Interviewer: The target is a CopG family ribbon-helix-helix protein from Gammaproteobacteria: MNRMSVSLSPEMEKLIEETSKRDGITKSEVIRKAFALLQISETEKKKGRAIGIIHEDQHNHEMKVVGKIVGL

The starting antibody Fv, with its heavy chain (HC) and light chain (LC) each numbered sequentially, is: VH: QVQLQQSGPEDVKPGASVKISCKASGYSSSFDFLDFNWVKQSPGKGLEWLAHIWVLINPNYNPSLKSRATLTVDKSSSTVYLELRSLTSEDSSVYYCARDDTETDELGMFYWGQGTTVTVSS VL: DIVMTQTPSSLPVSLGDQASISCRSSQSLLNSNGDSLLEWYLQKPGQSPKLLIYKASDRASGVPDRFSGSGSGTDFTLKISRVEAEDLGIYYCFQDYALPLTFGAGTKLELK

Here is the predicted structure of the unmutated complex.
Amino acid sequence: MNRMSVSLSPEMEKLIEETSKRDGITKSEVIRKAFALLQISETEKKKGRAIGIIHEDQHNHEMKVVGKIVGL
Amino acid sequence: QVQLQQSGPEDVKPGASVKISCKASGYSSSFDFLDFNWVKQSPGKGLEWLAHIWVLINPNYNPSLKSRATLTVDKSSSTVYLELRSLTSEDSSVYYCARDDTETDELGMFYWGQGTTVTVSS
Amino acid sequence: DIVMTQTPSSLPVSLGDQASISCRSSQSLLNSNGDSLLEWYLQKPGQSPKLLIYKASDRASGVPDRFSGSGSGTDFTLKISRVEAEDLGIYYCFQDYALPLTFGAGTKLELK
């Protein structure tokens, strides 16, 4: 496993810490989940697809796209 | 060294359930970075795509499964499972797991398991 | 569902022949990048399928250059310039454009 040092802003540190505590996972696991999302975005972009933001109707489970993440 | 090792053959009765496994090894990234497909091959018939999962996203299923299938993951063992319920003789097939090579620019199911034969007989 | 139609269903050949297999999709597979999301797989007897071609024309790693894919949109062709014994088996086209993902019915490449 390779190691790399990065400087984190206070906002990034707080997000990592709060997510770690809330979900009961290590800080390393929080970071791995963020990069897993990046991996999905990279692979789907090669297929001409993108990550969407959806609204799911609670009654019939229909999904409506309300946004597209650009710039990944 | 990338490998997908599937569980062994299953002989079951109609109406039963089966849960087949696909263990991933030899990949250099986190298990959370992987995707998996399941593909069915009936005797004398071609290939049928059954399901796909990015480990972090809900699975997509072929409607032909009629809600009889569930994909689950076990991150601690790097294993994906396909559970098939309410089996009939039409489910007798070889079941393959397959995944993309997410570490290159190639698309398509580059890595395949050896297949799991399911036989449903009375 | 996108229907993938392969022709012929069986293709008898002699070793050294050129072989040509057709795949047509019921809808365009052309994505926003200008790529057609069409793949070719070979399944040799007793083996798992093997990826040959992705994006209609790009060869997967380790695939000999006697295999070539062509076509765009709805009409696709796989050619083998000089058939070898190891090329015998069943060829499937596959689309990764829309759910559910679908295979063609297969083309069996076999000796005369």

Designer: All structures and effects here come from computation, not from experiment.

Interviewer: In the first trial, does LC S32H make the antibody stick better to the target?

Designer: No, predicted binding stays roughly where it was. LC Ser32, in CDR-L1, hydrogen bonds to the backbone of target Gly48, while histidine makes no lasting contact. That bond appears dispensable. The starting design remains the baseline, the best so far.

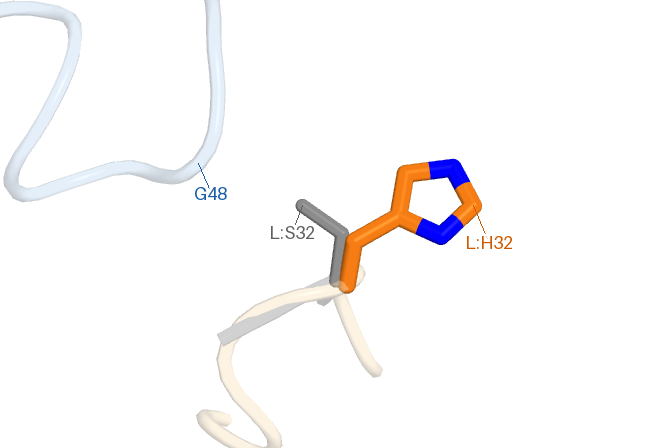
LC S32H near target Gly48, with the old side chain in gray, the new one in orange and target residues in blue. The close-ups each come from a single predicted structure, whose polar contacts are dashed; the text follows the consensus of the predictions, so the two can differ.

Interviewer: Is the HC L56F/LC D96E variant a stronger binder than the baseline?

Designer: No, it is predicted to be equivalent. In CDR-H2, HC Leu56 rests against target Ala36, and phenylalanine also reaches Lys33. In CDR-L3, LC Asp96 forms salt bridges with target Lys47 and Arg49. Glutamate keeps the Lys47 bridge and a backbone hydrogen bond to Arg49, but loses the Arg49 bridge. The changes may cancel, or each may matter little. Neither is kept.

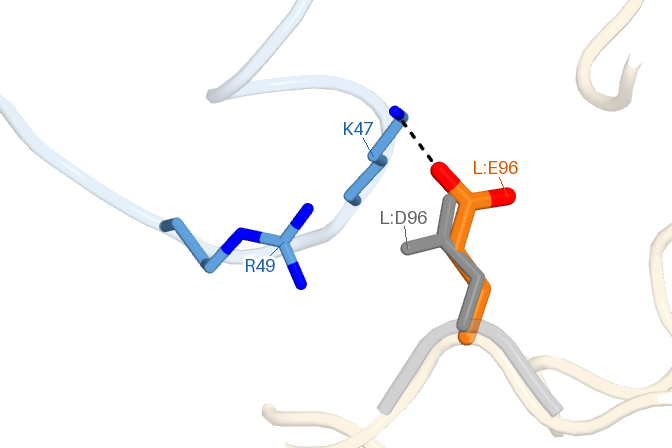
LC D96E with target Lys47 and Arg49.

Interviewer: Where does HC I57V stand relative to the baseline?

Designer: Ahead of it in predicted binding, so it becomes the new baseline. HC Ile57, in CDR-H2, lies against Ile40 on the target's helix. Valine, one carbon smaller, only grazes that residue. The contacts don't explain why less packing would help.

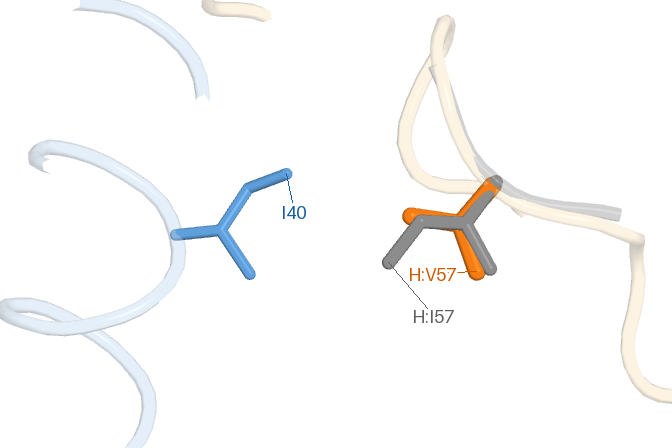
HC I57V with target Ile40.

Interviewer: Would HC L107F/LC D96N be expected to raise or lower binding?

Designer: Lower it, most likely, so the baseline stays. In CDR-H3, HC residue 107 lies against target Lys46 and Lys47 as either leucine or phenylalanine. LC Asn96 hydrogen bonds to target Arg49, but lacks aspartate's salt bridges and its packing against Lys47. Removing a negative charge beside this basic stretch is a plausible cause, though the phenylalanine could contribute.

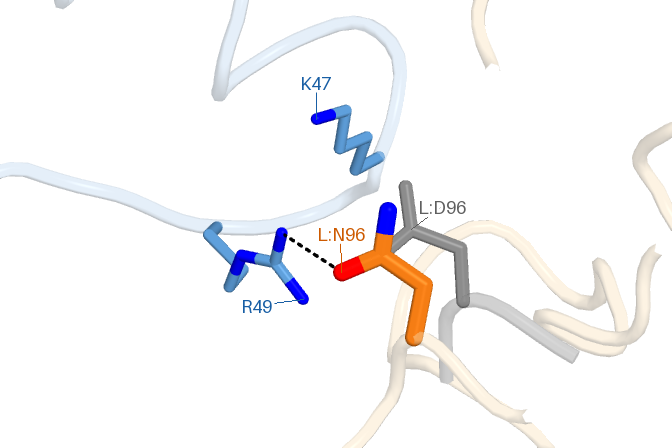
LC D96N with target Lys47 and Arg49.

Interviewer: Tell me what HC W54F/L107K does to affinity for the target.

Designer: It lowers predicted affinity sharply and is discarded. In the baseline, HC Trp54 in CDR-H2 covers target Ile40 and Thr43 and hydrogen bonds to Glu44, while HC Leu107 meets target Lys46 and Lys47. The variant cannot be placed reliably on the target, so its contacts are unknown. Phenylalanine lacks tryptophan's hydrogen bond donor, and the new lysine would face other lysines. Either could hurt.

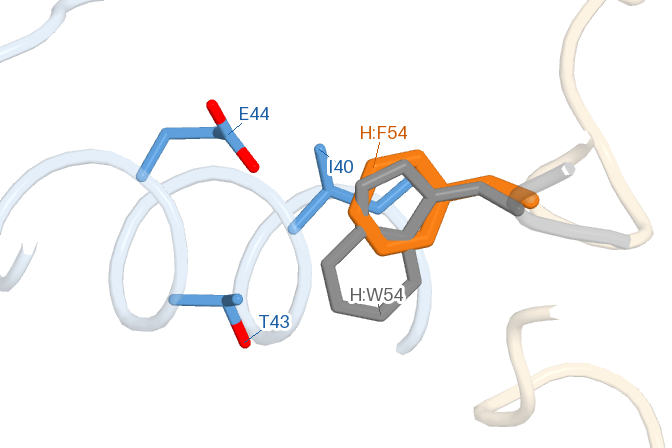
HC W54F with target Ile40, Thr43 and Glu44.

Interviewer: Does LC N31W make the antibody stick better?

Designer: No, it makes predicted binding much worse, and we keep the baseline. LC Asn31, in CDR-L1, nestles against target Lys47 and hydrogen bonds to its backbone. With tryptophan, no dependable binding arrangement emerges. I infer that a small polar group suits this spot at the end of the target's helix, where a bulky ring may not fit.

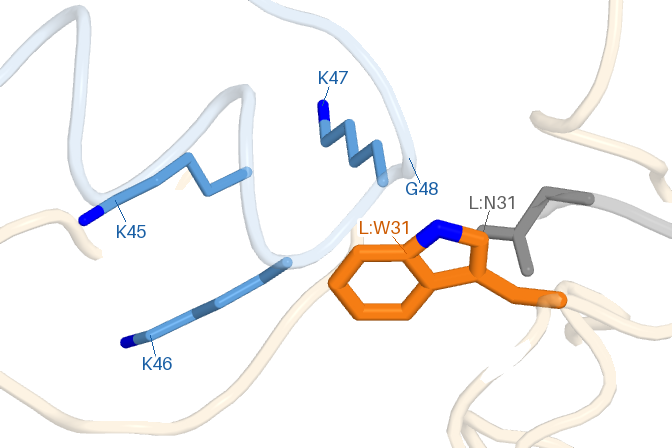
LC N31W with target Lys45, Lys46, Lys47 and Gly48.

Interviewer: Is the LC D96R variant a stronger binder than the baseline?

Designer: No, it is predicted to be weaker and is dropped. Arginine replaces the salt bridges to target Lys47 and Arg49 with a positive charge near Lys47. CDR-H3 suffers too: HC Asp100 loses its salt bridge to target Lys47, HC Leu107 loses contact with that lysine, and HC Thr104 loses its backbone hydrogen bond to target Lys46. LC Asn31 gains a bond to the target's Lys46 backbone, but repulsion seems to unsettle the site overall.

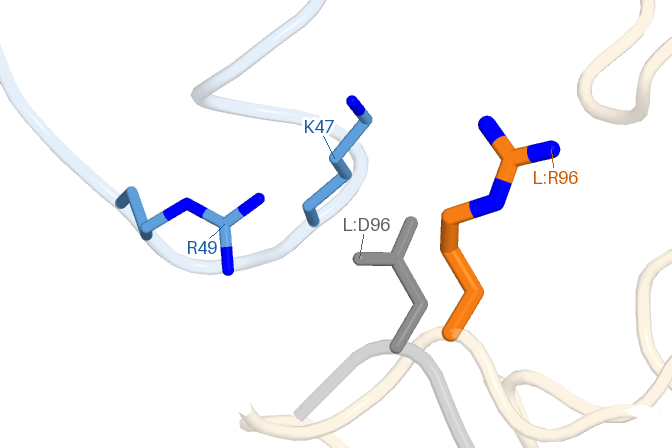
LC D96R with target Lys47 and Arg49.

Interviewer: Where does HC W54L/LC D96S stand?

Designer: Behind the baseline in the predictions, so neither mutation stays. HC Leu54 still meets target Ile40, but gives up tryptophan's contacts with Thr43 and Glu44. LC Ser96 forms no salt bridges and only brushes target Arg49. The HC Asp100 bridge to target Lys47 and the HC Thr104 bond to target Lys46 disappear again. Both sites lose contacts, so I can't assign the decline to one.

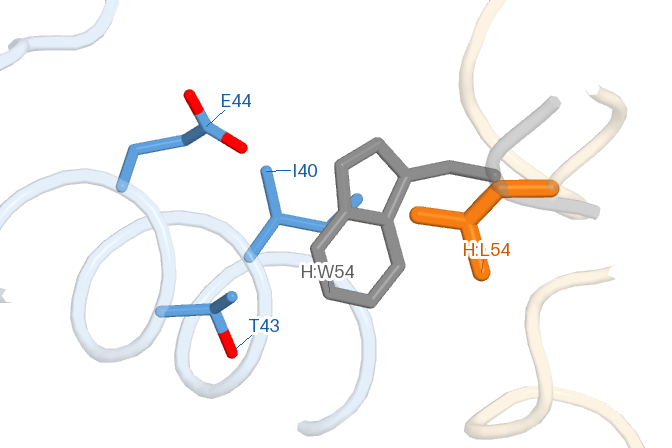
HC W54L with target Ile40, Thr43 and Glu44.

Interviewer: Would HC D100E/LC A98Q be expected to raise or lower binding?

Designer: Raise it, most likely, and both mutations join HC I57V in the baseline. HC Glu100, in CDR-H3, keeps aspartate's salt bridge to target Lys47 with a longer side chain. LC residue 98, in CDR-L3, has no persistent target contact before or after. Elsewhere, HC Thr102 settles against target Gln39, while LC Asp96 loses its bridge to target Arg49. A small repositioning of CDR-H3 might explain the gain, but neither mutation can take sole credit.

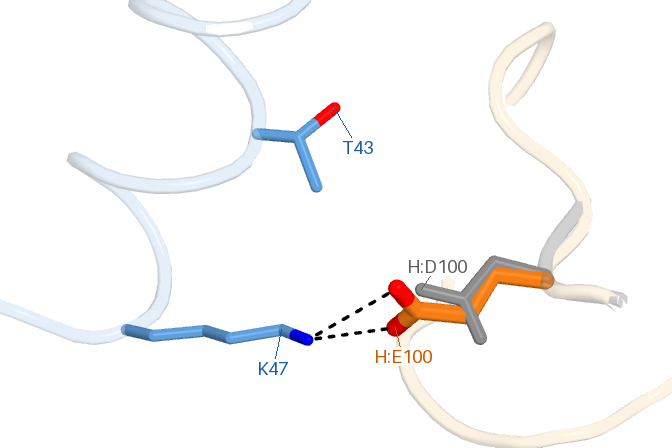
HC D100E with target Thr43 and Lys47.

Interviewer: What does HC L107W do to affinity?

Designer: It lowers predicted affinity, so leucine stays. Tryptophan still lies against target Lys46 and Lys47, but LC Asn31 loses its packing with target Gly48, and LC Asp96 its packing with target Lys47. HC Asp32 also comes near the like-charged target Glu29. LC Asp96 regains the bridge to target Arg49, which does not compensate. The larger ring may push the target away from its light-chain contacts.

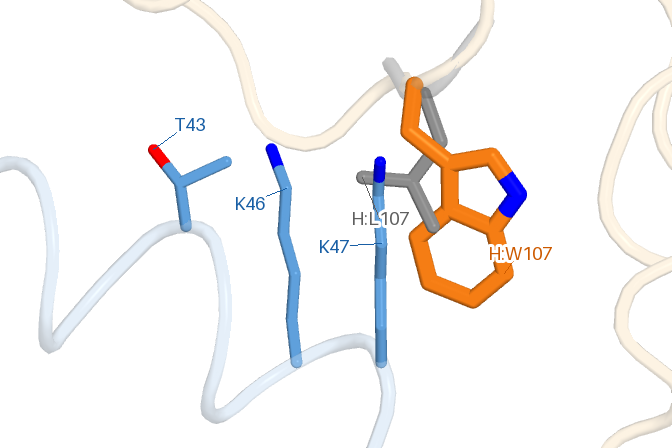
HC L107W with target Thr43, Lys46 and Lys47.

Interviewer: Does HC L107R/LC Y97D make the antibody stick better?

Designer: No, modelled binding is far worse, and the baseline stands. HC Arg107 adds target Thr43 to leucine's contacts, but brings a positive charge close to target Lys46. HC Thr102 parts from target Gln39, and HC Thr104 loses its backbone bond to target Lys46. LC residue 97, in CDR-L3, only skims target Arg49 as either tyrosine or aspartate. Repulsion is a reasonable suspect, although removing the tyrosine could also disturb its loop.

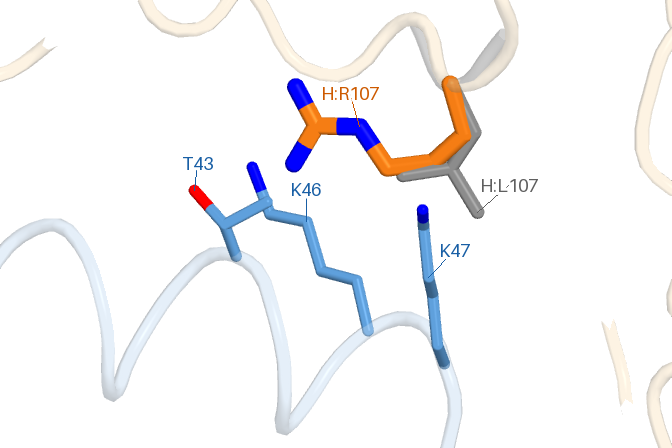
HC L107R with target Thr43, Lys46 and Lys47.

Interviewer: Is the HC F33A variant a stronger binder than the baseline?

Designer: Yes, it is predicted to be stronger, and it is carried forward. HC Phe33, in CDR-H1, touches target Phe35, Ala36 and Gln39. Alanine gives up Phe35 but keeps the others. Its neighbors gain: HC Ser30 now rests against target Arg32, and HC Asp32 forms a salt bridge with target Lys33. Farther off, LC Asp96 loses its backbone bond to target Arg49. Removing the ring probably lets CDR-H1 sit closer to the helix.

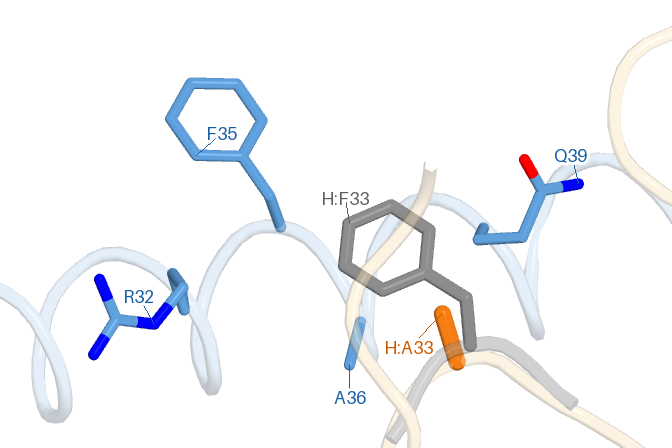
HC F33A with target Arg32, Phe35, Ala36 and Gln39.

Interviewer: Where does LC L37F stand relative to that baseline?

Designer: Behind it in computed binding, so it is left out. LC Leu37, in CDR-L1, contacts target Lys47, and phenylalanine reaches Lys46 as well. However, LC Asn31 loses both its packing against target Lys47 and its bond to that residue's backbone, and LC Asn33 loses its bond to the backbone of target Lys45. The added bulk seems to displace more useful polar contacts.

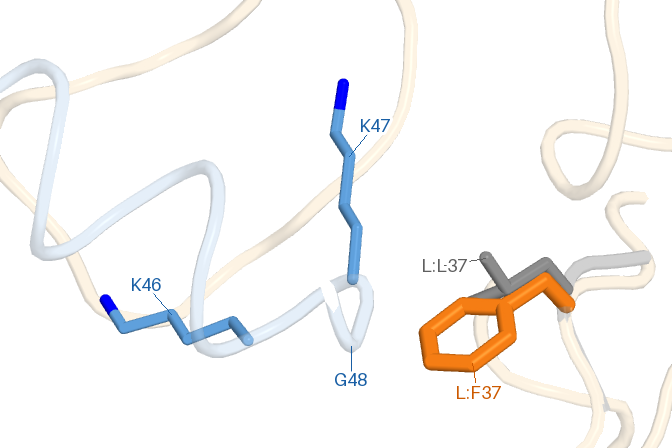
LC L37F with target Lys46, Lys47 and Gly48.

Interviewer: Would HC E100Q be expected to raise or lower binding?

Designer: Neither, it would likely leave binding about unchanged, and glutamate is retained. The salt bridge to target Lys47 becomes a hydrogen bond. A neutral polar partner appears sufficient here, perhaps because LC Asp96 still supplies a negative charge for that lysine.

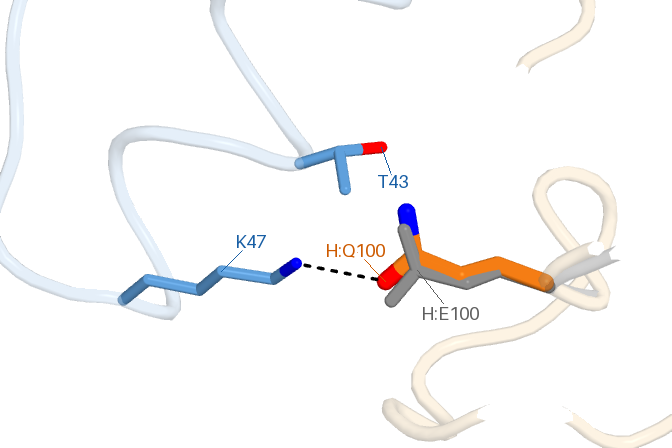
HC E100Q with target Thr43 and Lys47.

Interviewer: Tell me what HC W54F/L107E does to affinity.

Designer: It lowers predicted affinity greatly, leaving the baseline as it is. HC Phe54 keeps tryptophan's packing against target Ile40, Thr43 and Glu44, but loses the hydrogen bond to Glu44. HC Glu107 lies along target Lys46 and Lys47 as leucine does, with no salt bridge to either. HC Thr102 also loses its packing with target Gln39, and LC Asn31 with target Lys47. Both variants containing HC W54F fare very poorly, but both also put a charge at HC position 107, so the causes can't be separated.

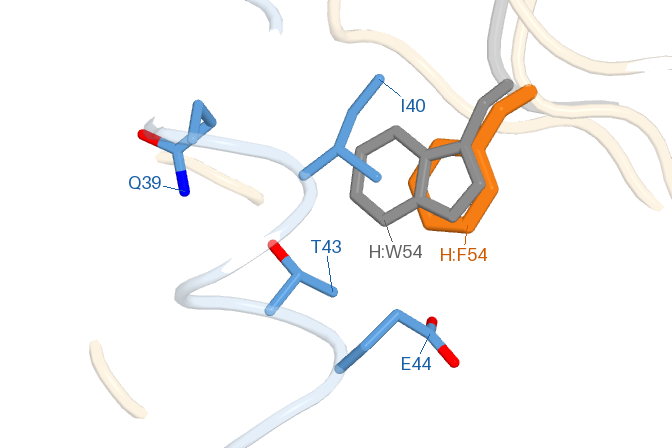
HC W54F with target Gln39, Ile40, Thr43 and Glu44.

Interviewer: Does LC S32I/D35N make the antibody stick better?

Designer: No, predicted binding stays about the same, and neither mutation is adopted. In this baseline, LC Ser32 hardly reaches target Gly48, whereas isoleucine sits against it. LC Asp35 has only marginal contact with target Lys46, and asparagine has none that lasts. These CDR-L1 positions look peripheral.

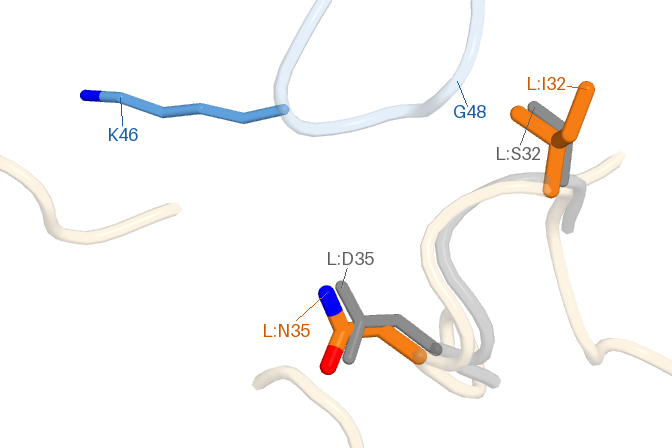
LC S32I/D35N with target Lys46 and Gly48.

Interviewer: Which design is best overall?

Designer: The one carrying HC F33A/I57V/D100E and LC A98Q. It is predicted to bind far better than the start, with moderate confidence in the modelled interface. Its sequence is: VH: QVQLQQSGPEDVKPGASVKISCKASGYSSSFDALDFNWVKQSPGKGLEWLAHIWVLVNPNYNPSLKSRATLTVDKSSSTVYLELRSLTSEDSSVYYCAREDTETDELGMFYWGQGTTVTVSS VL: DIVMTQTPSSLPVSLGDQASISCRSSQSLLNSNGDSLLEWYLQKPGQSPKLLIYKASDRASGVPDRFSGSGSGTDFTLKISRVEAEDLGIYYCFQDYQLPLTFGAGTKLELK

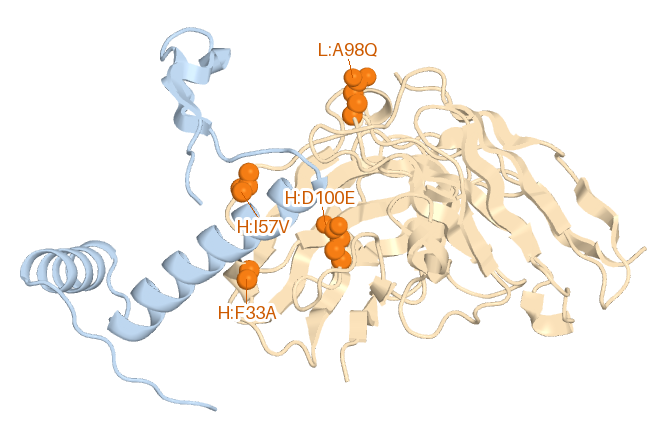
The whole final complex, with the target in pale blue, the antibody in pale orange and side chains that differ from the start as orange spheres.

Interviewer: What does this target want from a binder?

Designer: The predictions favor surrounding target Lys46 and Lys47 with acidic groups and modestly sized side chains. LC Asp96 and HC Glu100 pair with target Lys47, and HC Asp105 with target Lys46. Glutamine is tolerated at HC position 100, whereas every variant lacking an acid at LC position 96 falls behind. The target's Arg49 seems less important, since the design improves while losing bonds to it.

HC Leu107 and LC Leu37 supply nonpolar packing, which suits the hydrocarbon portion of lysine side chains. LC Asn31 and Asn33 hydrogen bond to the target backbone from Lys45 to Lys47.

Along the target's helix, the predictions favor keeping HC Trp54 over Ile40, Thr43 and Glu44, although it is never changed alone. Smaller side chains do better at HC positions 33 and 57, with alanine at 33 apparently letting HC Ser30 and Asp32 reach target Arg32 and Lys33.

They disfavor aromatic bulk at LC positions 31 and 37 and HC position 107, and positive charge facing the target's lysines. Even an acid may be a poor replacement for HC Leu107. An extra contact is of little value if it displaces those around it.